The target was the bacterial large ribosomal subunit protein bL9.

Target sequence: MQVIMTATGEVKQVPNGYARNYLLPHKLATAATPEAIVQADAQQAQRAADQAAQQSVYSALAAKVAGTTVTYEVKASEAGRLFRAVHAEDIVGQLQSQGIVVPALSVTVPPIKQVGAYEATLRLPDQPACHFTVTIIAQ

Starting minibinder sequence: SGDEEEDYREVLKLSHQAIVAINLLQQPPSEKAIKKLEKAKRKLKKIARKVKGKNPKLYKAAKQAIRMAKKALKKARKRMRKSQ

Structure prediction before any mutation:
Amino acid sequence: MQVIMTATGEVKQVPNGYARNYLLPHKLATAATPEAIVQADAQQAQRAADQAAQQSVYSALAAKVAGTTVTYEVKASEAGRLFRAVHAEDIVGQLQSQGIVVPALSVTVPPIKQVGAYEATLRLPDQPACHFTVTIIAQ
Amino acid sequence: SGDEEEDYREVLKLSHQAIVAINLLQQPPSEKAIKKLEKAKRKLKKIARKVKGKNPKLYKAAKQAIRMAKKALKKARKRMRKSQ
Repeated sequence: MQVIMTATGEVKQVPNGYARNYLLPHKLATAATPEAIVQADAQQAQRAADQAAQQSVYSALAAKVAGTTVTYEVKASEAGRLFRAVHAEDIVGQLQSQGIVVPALSVTVPPIKQVGAYEATLRLPDQPACHFTVTIIAQ
Repeated sequence: SGDEEEDYREVLKLSHQAIVAINLLQQPPSEKAIKKLEKAKRKLKKIARKVKGKNPKLYKAAKQAIRMAKKALKKARKRMRKSQ
């Protein structure tokens, strides 16, 4: 018997007893009429397209960041000590000014209190960790 | 510990949903992407209120995602008007 799984929208061939005695009574699946199958296939295709678009965004962001050096000009003392520490949020703001929009929680860097060059890491779902350089210079 | 981990995962999830929608809006904007970003922004505001005073790092991250979403929505709505 063909059924449409309620949780996933998948069309599956299952044993008749399993469908009649478990899946259908518990509303874990519905009967696979020709019209229901067409609708389920369209919904599954849409979910696949949404997932592909999401992964394309992550892949493109990772590629942009991997080729980037972020330079951040801030006020510093003559010795190069910063008046305010630079955190991931500030770095994400600099990336945004360059058209690269990523979440602050996905960027890791220690608090920066001195001018210099630092390694930051971007982590996005299903992408390798992406390392990039943050250069802090005196204004 | 379980509540803090759950809050962290929720802020991260919502931030990623917002960022995907924002990046899709950099292409020709769509009503679908605008609606997704509006939904993510509303949920981010809710979690930001929950974590305010409890977790400064999560609060800041949620607020940052909200600011990015507001900016992107304003730009996308302006572009939608011009394209009609």

Every structure and binding outcome described here was computed, not measured.

## Design 1: V11I, L12I

The binder edits V11I and L12I were flagged as lowering predicted affinity. Both original residues, on binder helix 1, rested against target L105. I12 kept that contact but I11 did not, possibly reflecting a poorer fit around the target leucine. The starting sequence remained the working design.

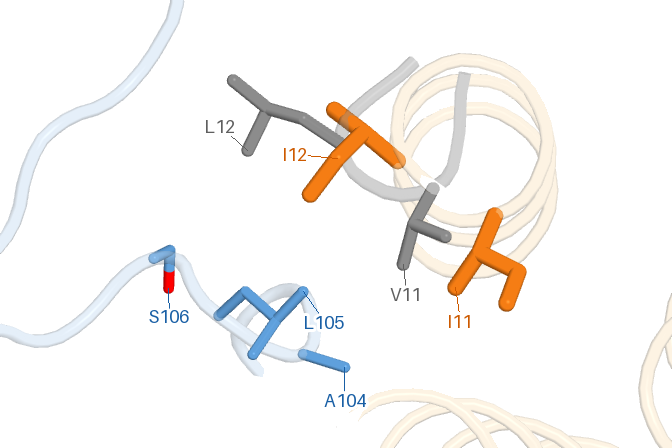
V11I and L12I near target A104, L105 and S106, with old side chains gray, new ones orange and target residues blue. Throughout, dashed lines are the polar contacts of just the one model drawn; the text goes by what most predictions agree on, which may be fewer bonds.

## Design 2: I19V, K60R

If tested, I19V with K60R would be expected to beat the working design. The smaller V19 still covered target V101, V102 and P103. On helix 3, K60 had only grazed target E89, whereas R60 formed a salt bridge with it and lay against target H87. Binder H16 also gained a hydrogen bond to target Y58. Neither edit could be credited alone, and both were carried forward.

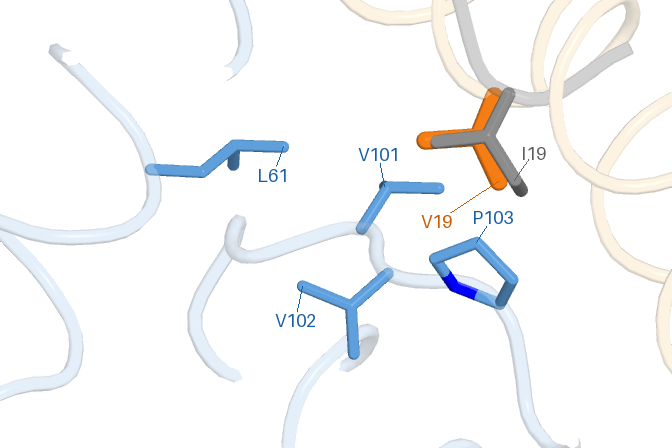
I19V beside target L61, V101, V102 and P103.

## Design 3: L24I, A61Y

When L24I and A61Y were modeled, the complex was strongly destabilized. On helix 1, I24 almost lost leucine's contact with target V57. On helix 3, Y61 reached beyond target L105 to E89 and A104, while binder L58 and R60 lost target L105 and H87, respectively. The ring may have crowded its neighbors. Both edits were dropped.

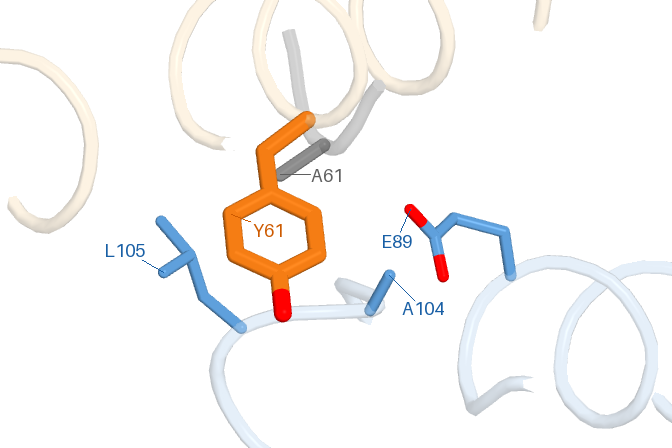
A61Y beside target E89, A104 and L105.

## Design 4: L24M, L58K

Introducing L24M and L58K was predicted to lower binding sharply. M24 left target V57 and only brushed A53, while K58 on helix 3 and binder V11 both lost target L105. Poorer packing at position 24, or a charge replacing the nonpolar L58, could have been responsible. Neither edit was kept.

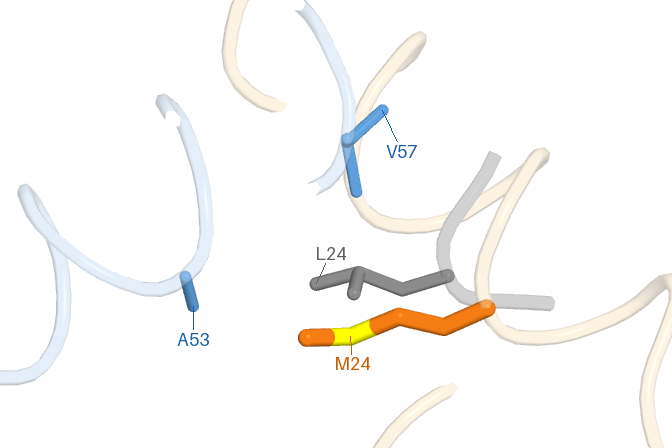
L24M near target A53 and V57.

## Design 5: H16L, M68F

With H16L and M68F present, predicted binding appeared enhanced. L16 on helix 1 gave up histidine's hydrogen bonds to target Y58 and S106 but stayed against Y58, P103 and P125. F68 on helix 3 met target V92, Q96 and V101, as methionine had. Leucine and phenylalanine may have fitted these largely nonpolar patches better, though their effects were not separated. Both joined the working design.

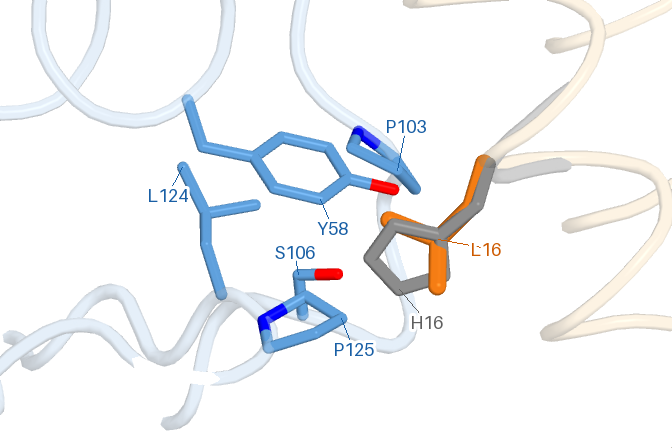
H16L among target Y58, P103, S106 and P125.

## Design 6: K57F, K71R

The helix 3 edits K57F and K71R registered as about flat in predicted affinity. F57 touched target L105 as lysine had, and R71 turned a marginal contact with target Q96 into a hydrogen bond. That bond brought no evident benefit, and the edits were set aside.

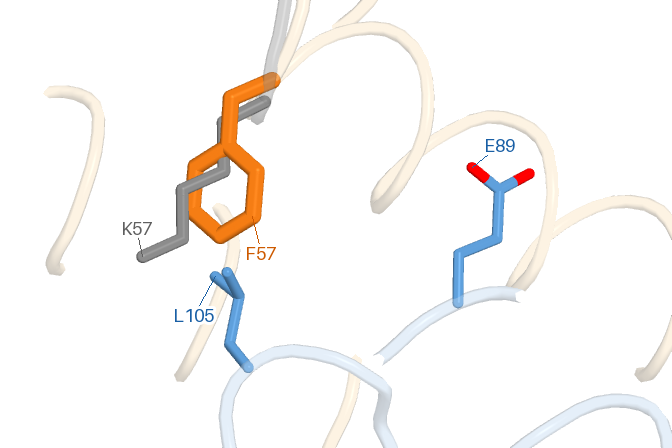
K57F near target E89 and L105.

## Design 7: N23Q, A61D

In a test, N23Q with A61D would be expected to finish level with the working design. Q23 on helix 1 kept target V57 but lost L61. D61 still touched target L105, although its negative charge sat near target E89. Its modest size may have made it tolerable. Neither edit was adopted.

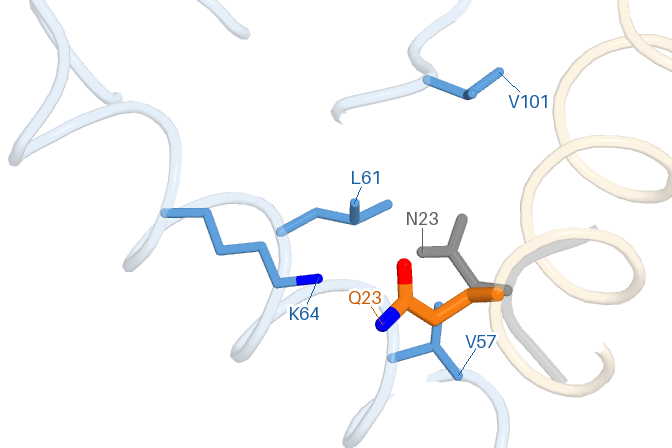
N23Q near target V57, L61 and V101.

## Design 8: L16Y, N23L

Modeling L16Y and N23L gave a less stable complex. Y16 kept target P103 and P125 but traded Y58 for S106, L124 and a hydrogen bond to the R123 backbone. L23 retained asparagine's contacts, and binder K36 lost its salt bridge to target D50. Tyrosine may have been too large to sit where leucine had, but it was not tried alone. Both edits were discarded.

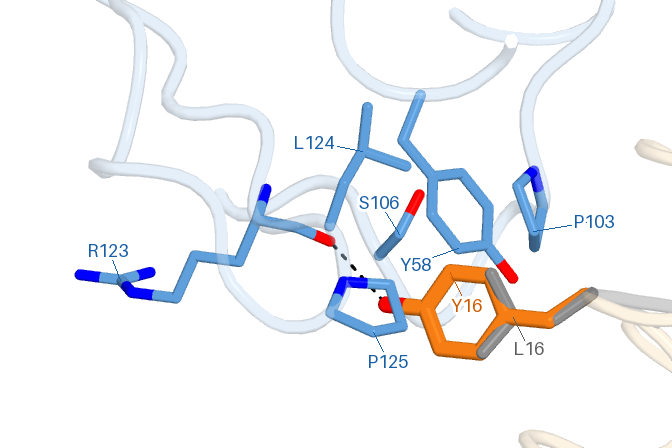
L16Y among target Y58, P103, S106, R123, L124 and P125.

## Design 9: V19I, K43G

Introducing V19I and K43G was predicted to leave binding intact. The restored isoleucine covered target V101, V102 and P103 just as valine had, suggesting that either branched side chain suited the site. Position 43 on helix 2 had no lasting target contact before or after. The working design stayed unchanged.

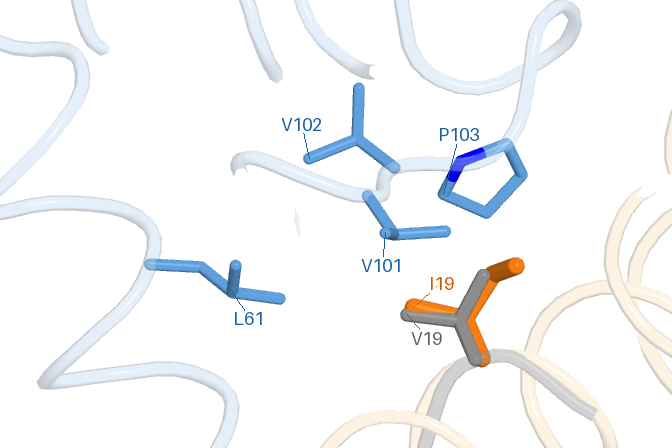
V19I beside target L61, V101, V102 and P103.

## Design 10: Y8F, K32R

In the presence of Y8F and K32R, modeled binding appeared unaffected. F8 on helix 1 stayed against target L105, so the tyrosine hydroxyl seemed dispensable. R32 on helix 2 preserved the salt bridge to target D50 and also reached Q46. Neither edit was retained.

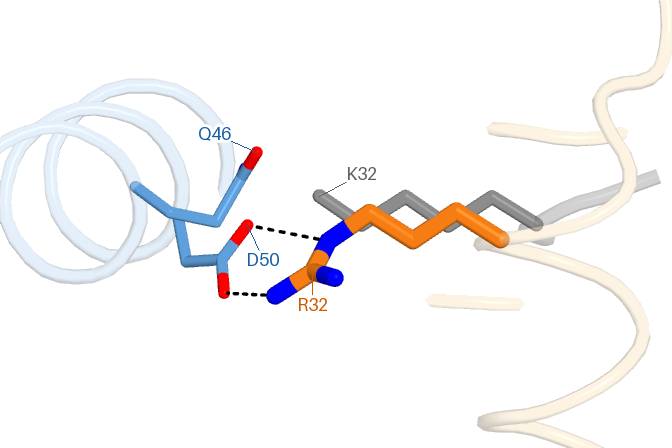
K32R near target Q46 and D50.

## Design 11: K32R, K36R

For K32R with K36R, the affinity prediction read roughly flat. Both helix 2 arginines paired with target D50, as the lysines had, conserving the charge pattern. R32 added target Q46, while binder K57 lost target L105. The lysines were kept.

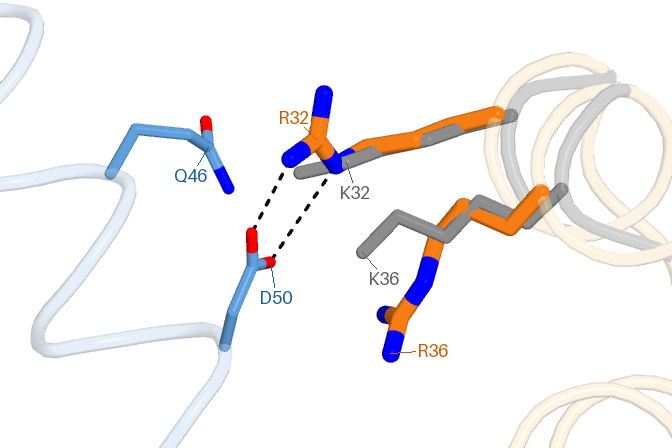
K32R and K36R near target Q46 and D50.

## Design 12: I22M, A61L

If tested, I22M with A61L would be expected to trail the working design. M22 on helix 1 kept target V101, and L61 touched target E89 as well as L105. Some contacts formed elsewhere, but binder N23 lost target L61 and both salt bridges to target D50 disappeared. As with tyrosine, nonpolar bulk at binder position 61 may have shifted the binder. The pair was dropped.

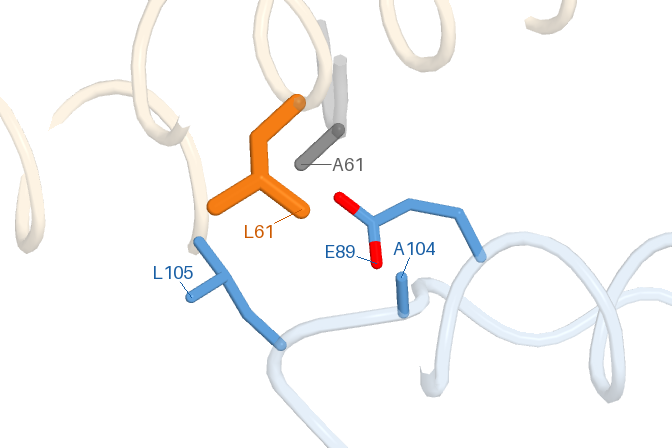
A61L beside target E89, A104 and L105.

## Design 13: L16P, R60F

When L16P and R60F were modeled, the complex was greatly destabilized. P16 touched the same target residues as leucine, but proline lacks a backbone NH and may have distorted helix 1, where S15 and N23 lost target P103 and L61, respectively. F60 gave up target H87 and the E89 salt bridge, lying against E89 and A104 instead. Neither edit went forward.

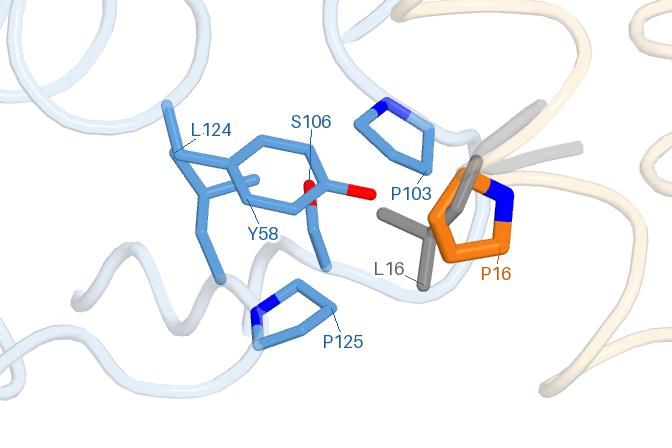
L16P among target Y58, P103 and P125.

## Design 14: K36E, K57E

Introducing K36E and K57E was computed to leave binding about the same. E36 lost the salt bridge to target D50, while E57 still touched target L105. Neither positive charge seemed essential, perhaps because binder K32 still paired with target D50 and position 57 made its contact through side-chain carbons. The edits were not kept.

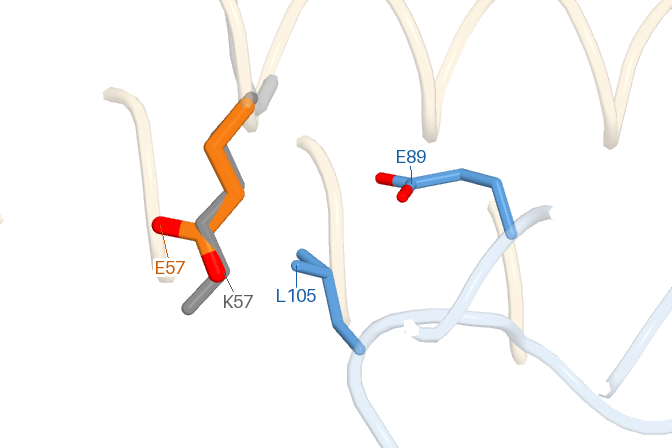
K57E near target E89 and L105.

## Design 15: V20T, L58M

With V20T and L58M in place, predicted binding appeared unchanged. V20 on helix 1 had touched target Q54, V57 and Y58, but the more polar threonine kept only Q54. M58 had no stable hold on target L105. The contacts did not explain why these losses cost so little. The working design stood.

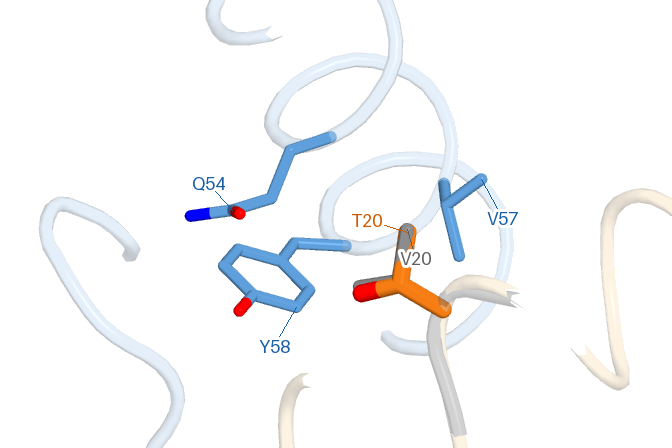
V20T near target Q54, V57 and Y58.

## Design 16: N23H, K71R

The pair N23H and K71R was marked about even in predicted affinity. Like glutamine earlier, H23 held target V57 and lost L61. R71 only skimmed target Q96 this time, suggesting that its earlier hydrogen bond was not dependable. Neither edit was adopted.

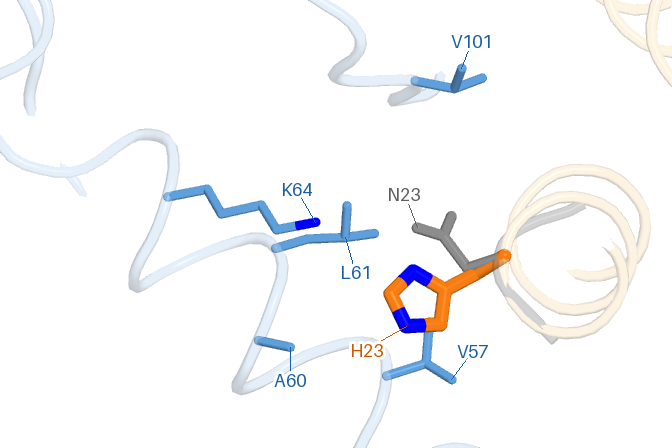
N23H near target V57, L61 and V101.

## Design 17: V11I, R60L

On testing, V11I with R60L would be expected to match the working design. Here I11 kept target L105, unlike in design 1. L60 lost target H87 and the E89 salt bridge, so arginine's contacts appeared unnecessary in this background. V11 and R60 were retained.

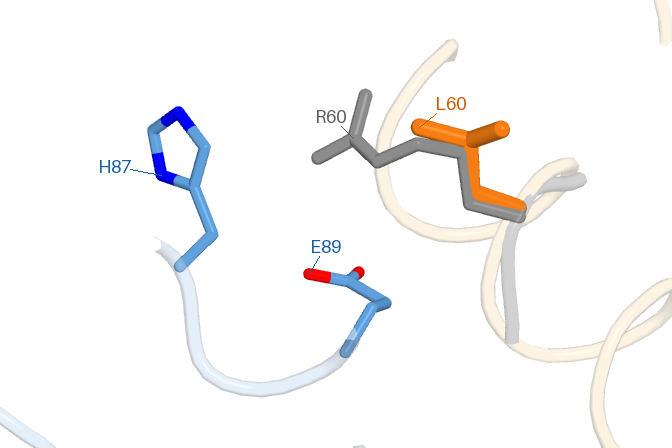
R60L near target H87 and E89.

## Design 18: K36E, L58S

Modeling K36E and L58S left the stability of the complex about the same. E36 again lost target D50, and the small S58 lost target L105. This suggested that losing the contact at position 58 did not by itself explain design 4. Both edits were set aside.

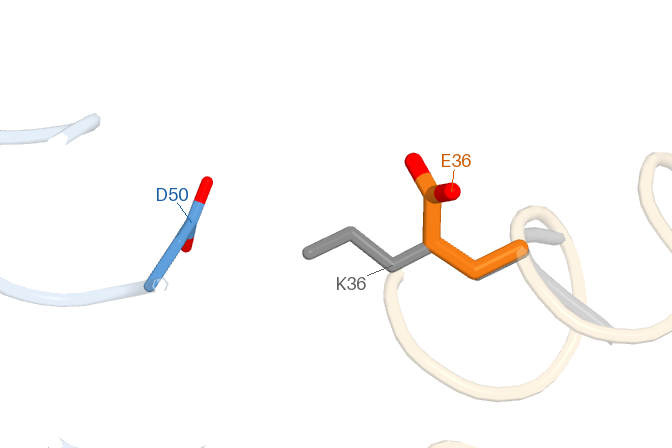
K36E near target D50.

## Design 19: V19I, K57R

Introducing V19I and K57R was predicted to preserve binding. I19 again matched valine's contacts with target V101, V102 and P103. R57 touched target L105, as lysine, phenylalanine and glutamate had. Neither edit was carried forward.

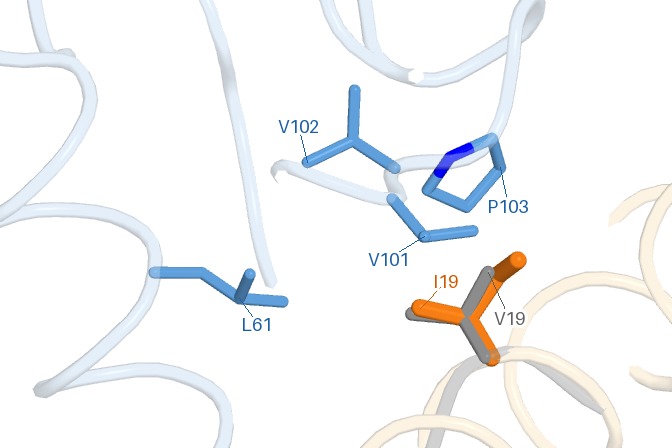
V19I beside target L61, V101, V102 and P103.

## What the predictions favored

The best design overall was design 5, which carried H16L, I19V, K60R and M68F. It was predicted to bind far better than the starting sequence, and its interface was modeled with confidence.

Final sequence: SGDEEEDYREVLKLSLQAVVAINLLQQPPSEKAIKKLEKAKRKLKKIARKVKGKNPKLYRAAKQAIRFAKKALKKARKRMRKSQ

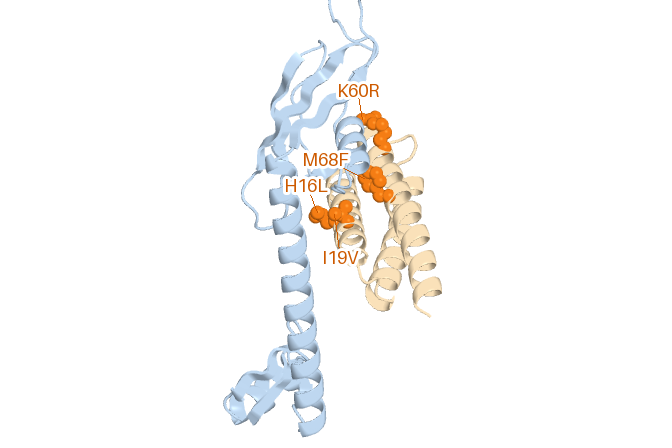
The final complex, with the target pale blue, the binder pale orange and the side chains changed from the start as orange spheres.

The predictions favored a largely nonpolar binder face over target V101 to L105 and the nearby V57 and Y58. On helix 1, that meant leucine at 16, valine or isoleucine at 19 and leucine at 24, with nonpolar side chains at 8, 11 and 12 around target L105. On helix 3, it meant phenylalanine at 68, against target V92, Q96 and V101, and a small residue at 61.

Charge pairs seemed less decisive. Binder R60 paired with target E89, and binder K32 and K36 with target D50, but R60 and K36 could each be replaced without a clear predicted cost. Binder positions 23 and 57 accepted several side chains.

The predictions disfavored designs with tyrosine or leucine at 61, proline or tyrosine at 16, isoleucine or methionine at 24, lysine at 58, or isoleucine at both 11 and 12. Because edits always came in pairs, each preference at a single position remained an inference.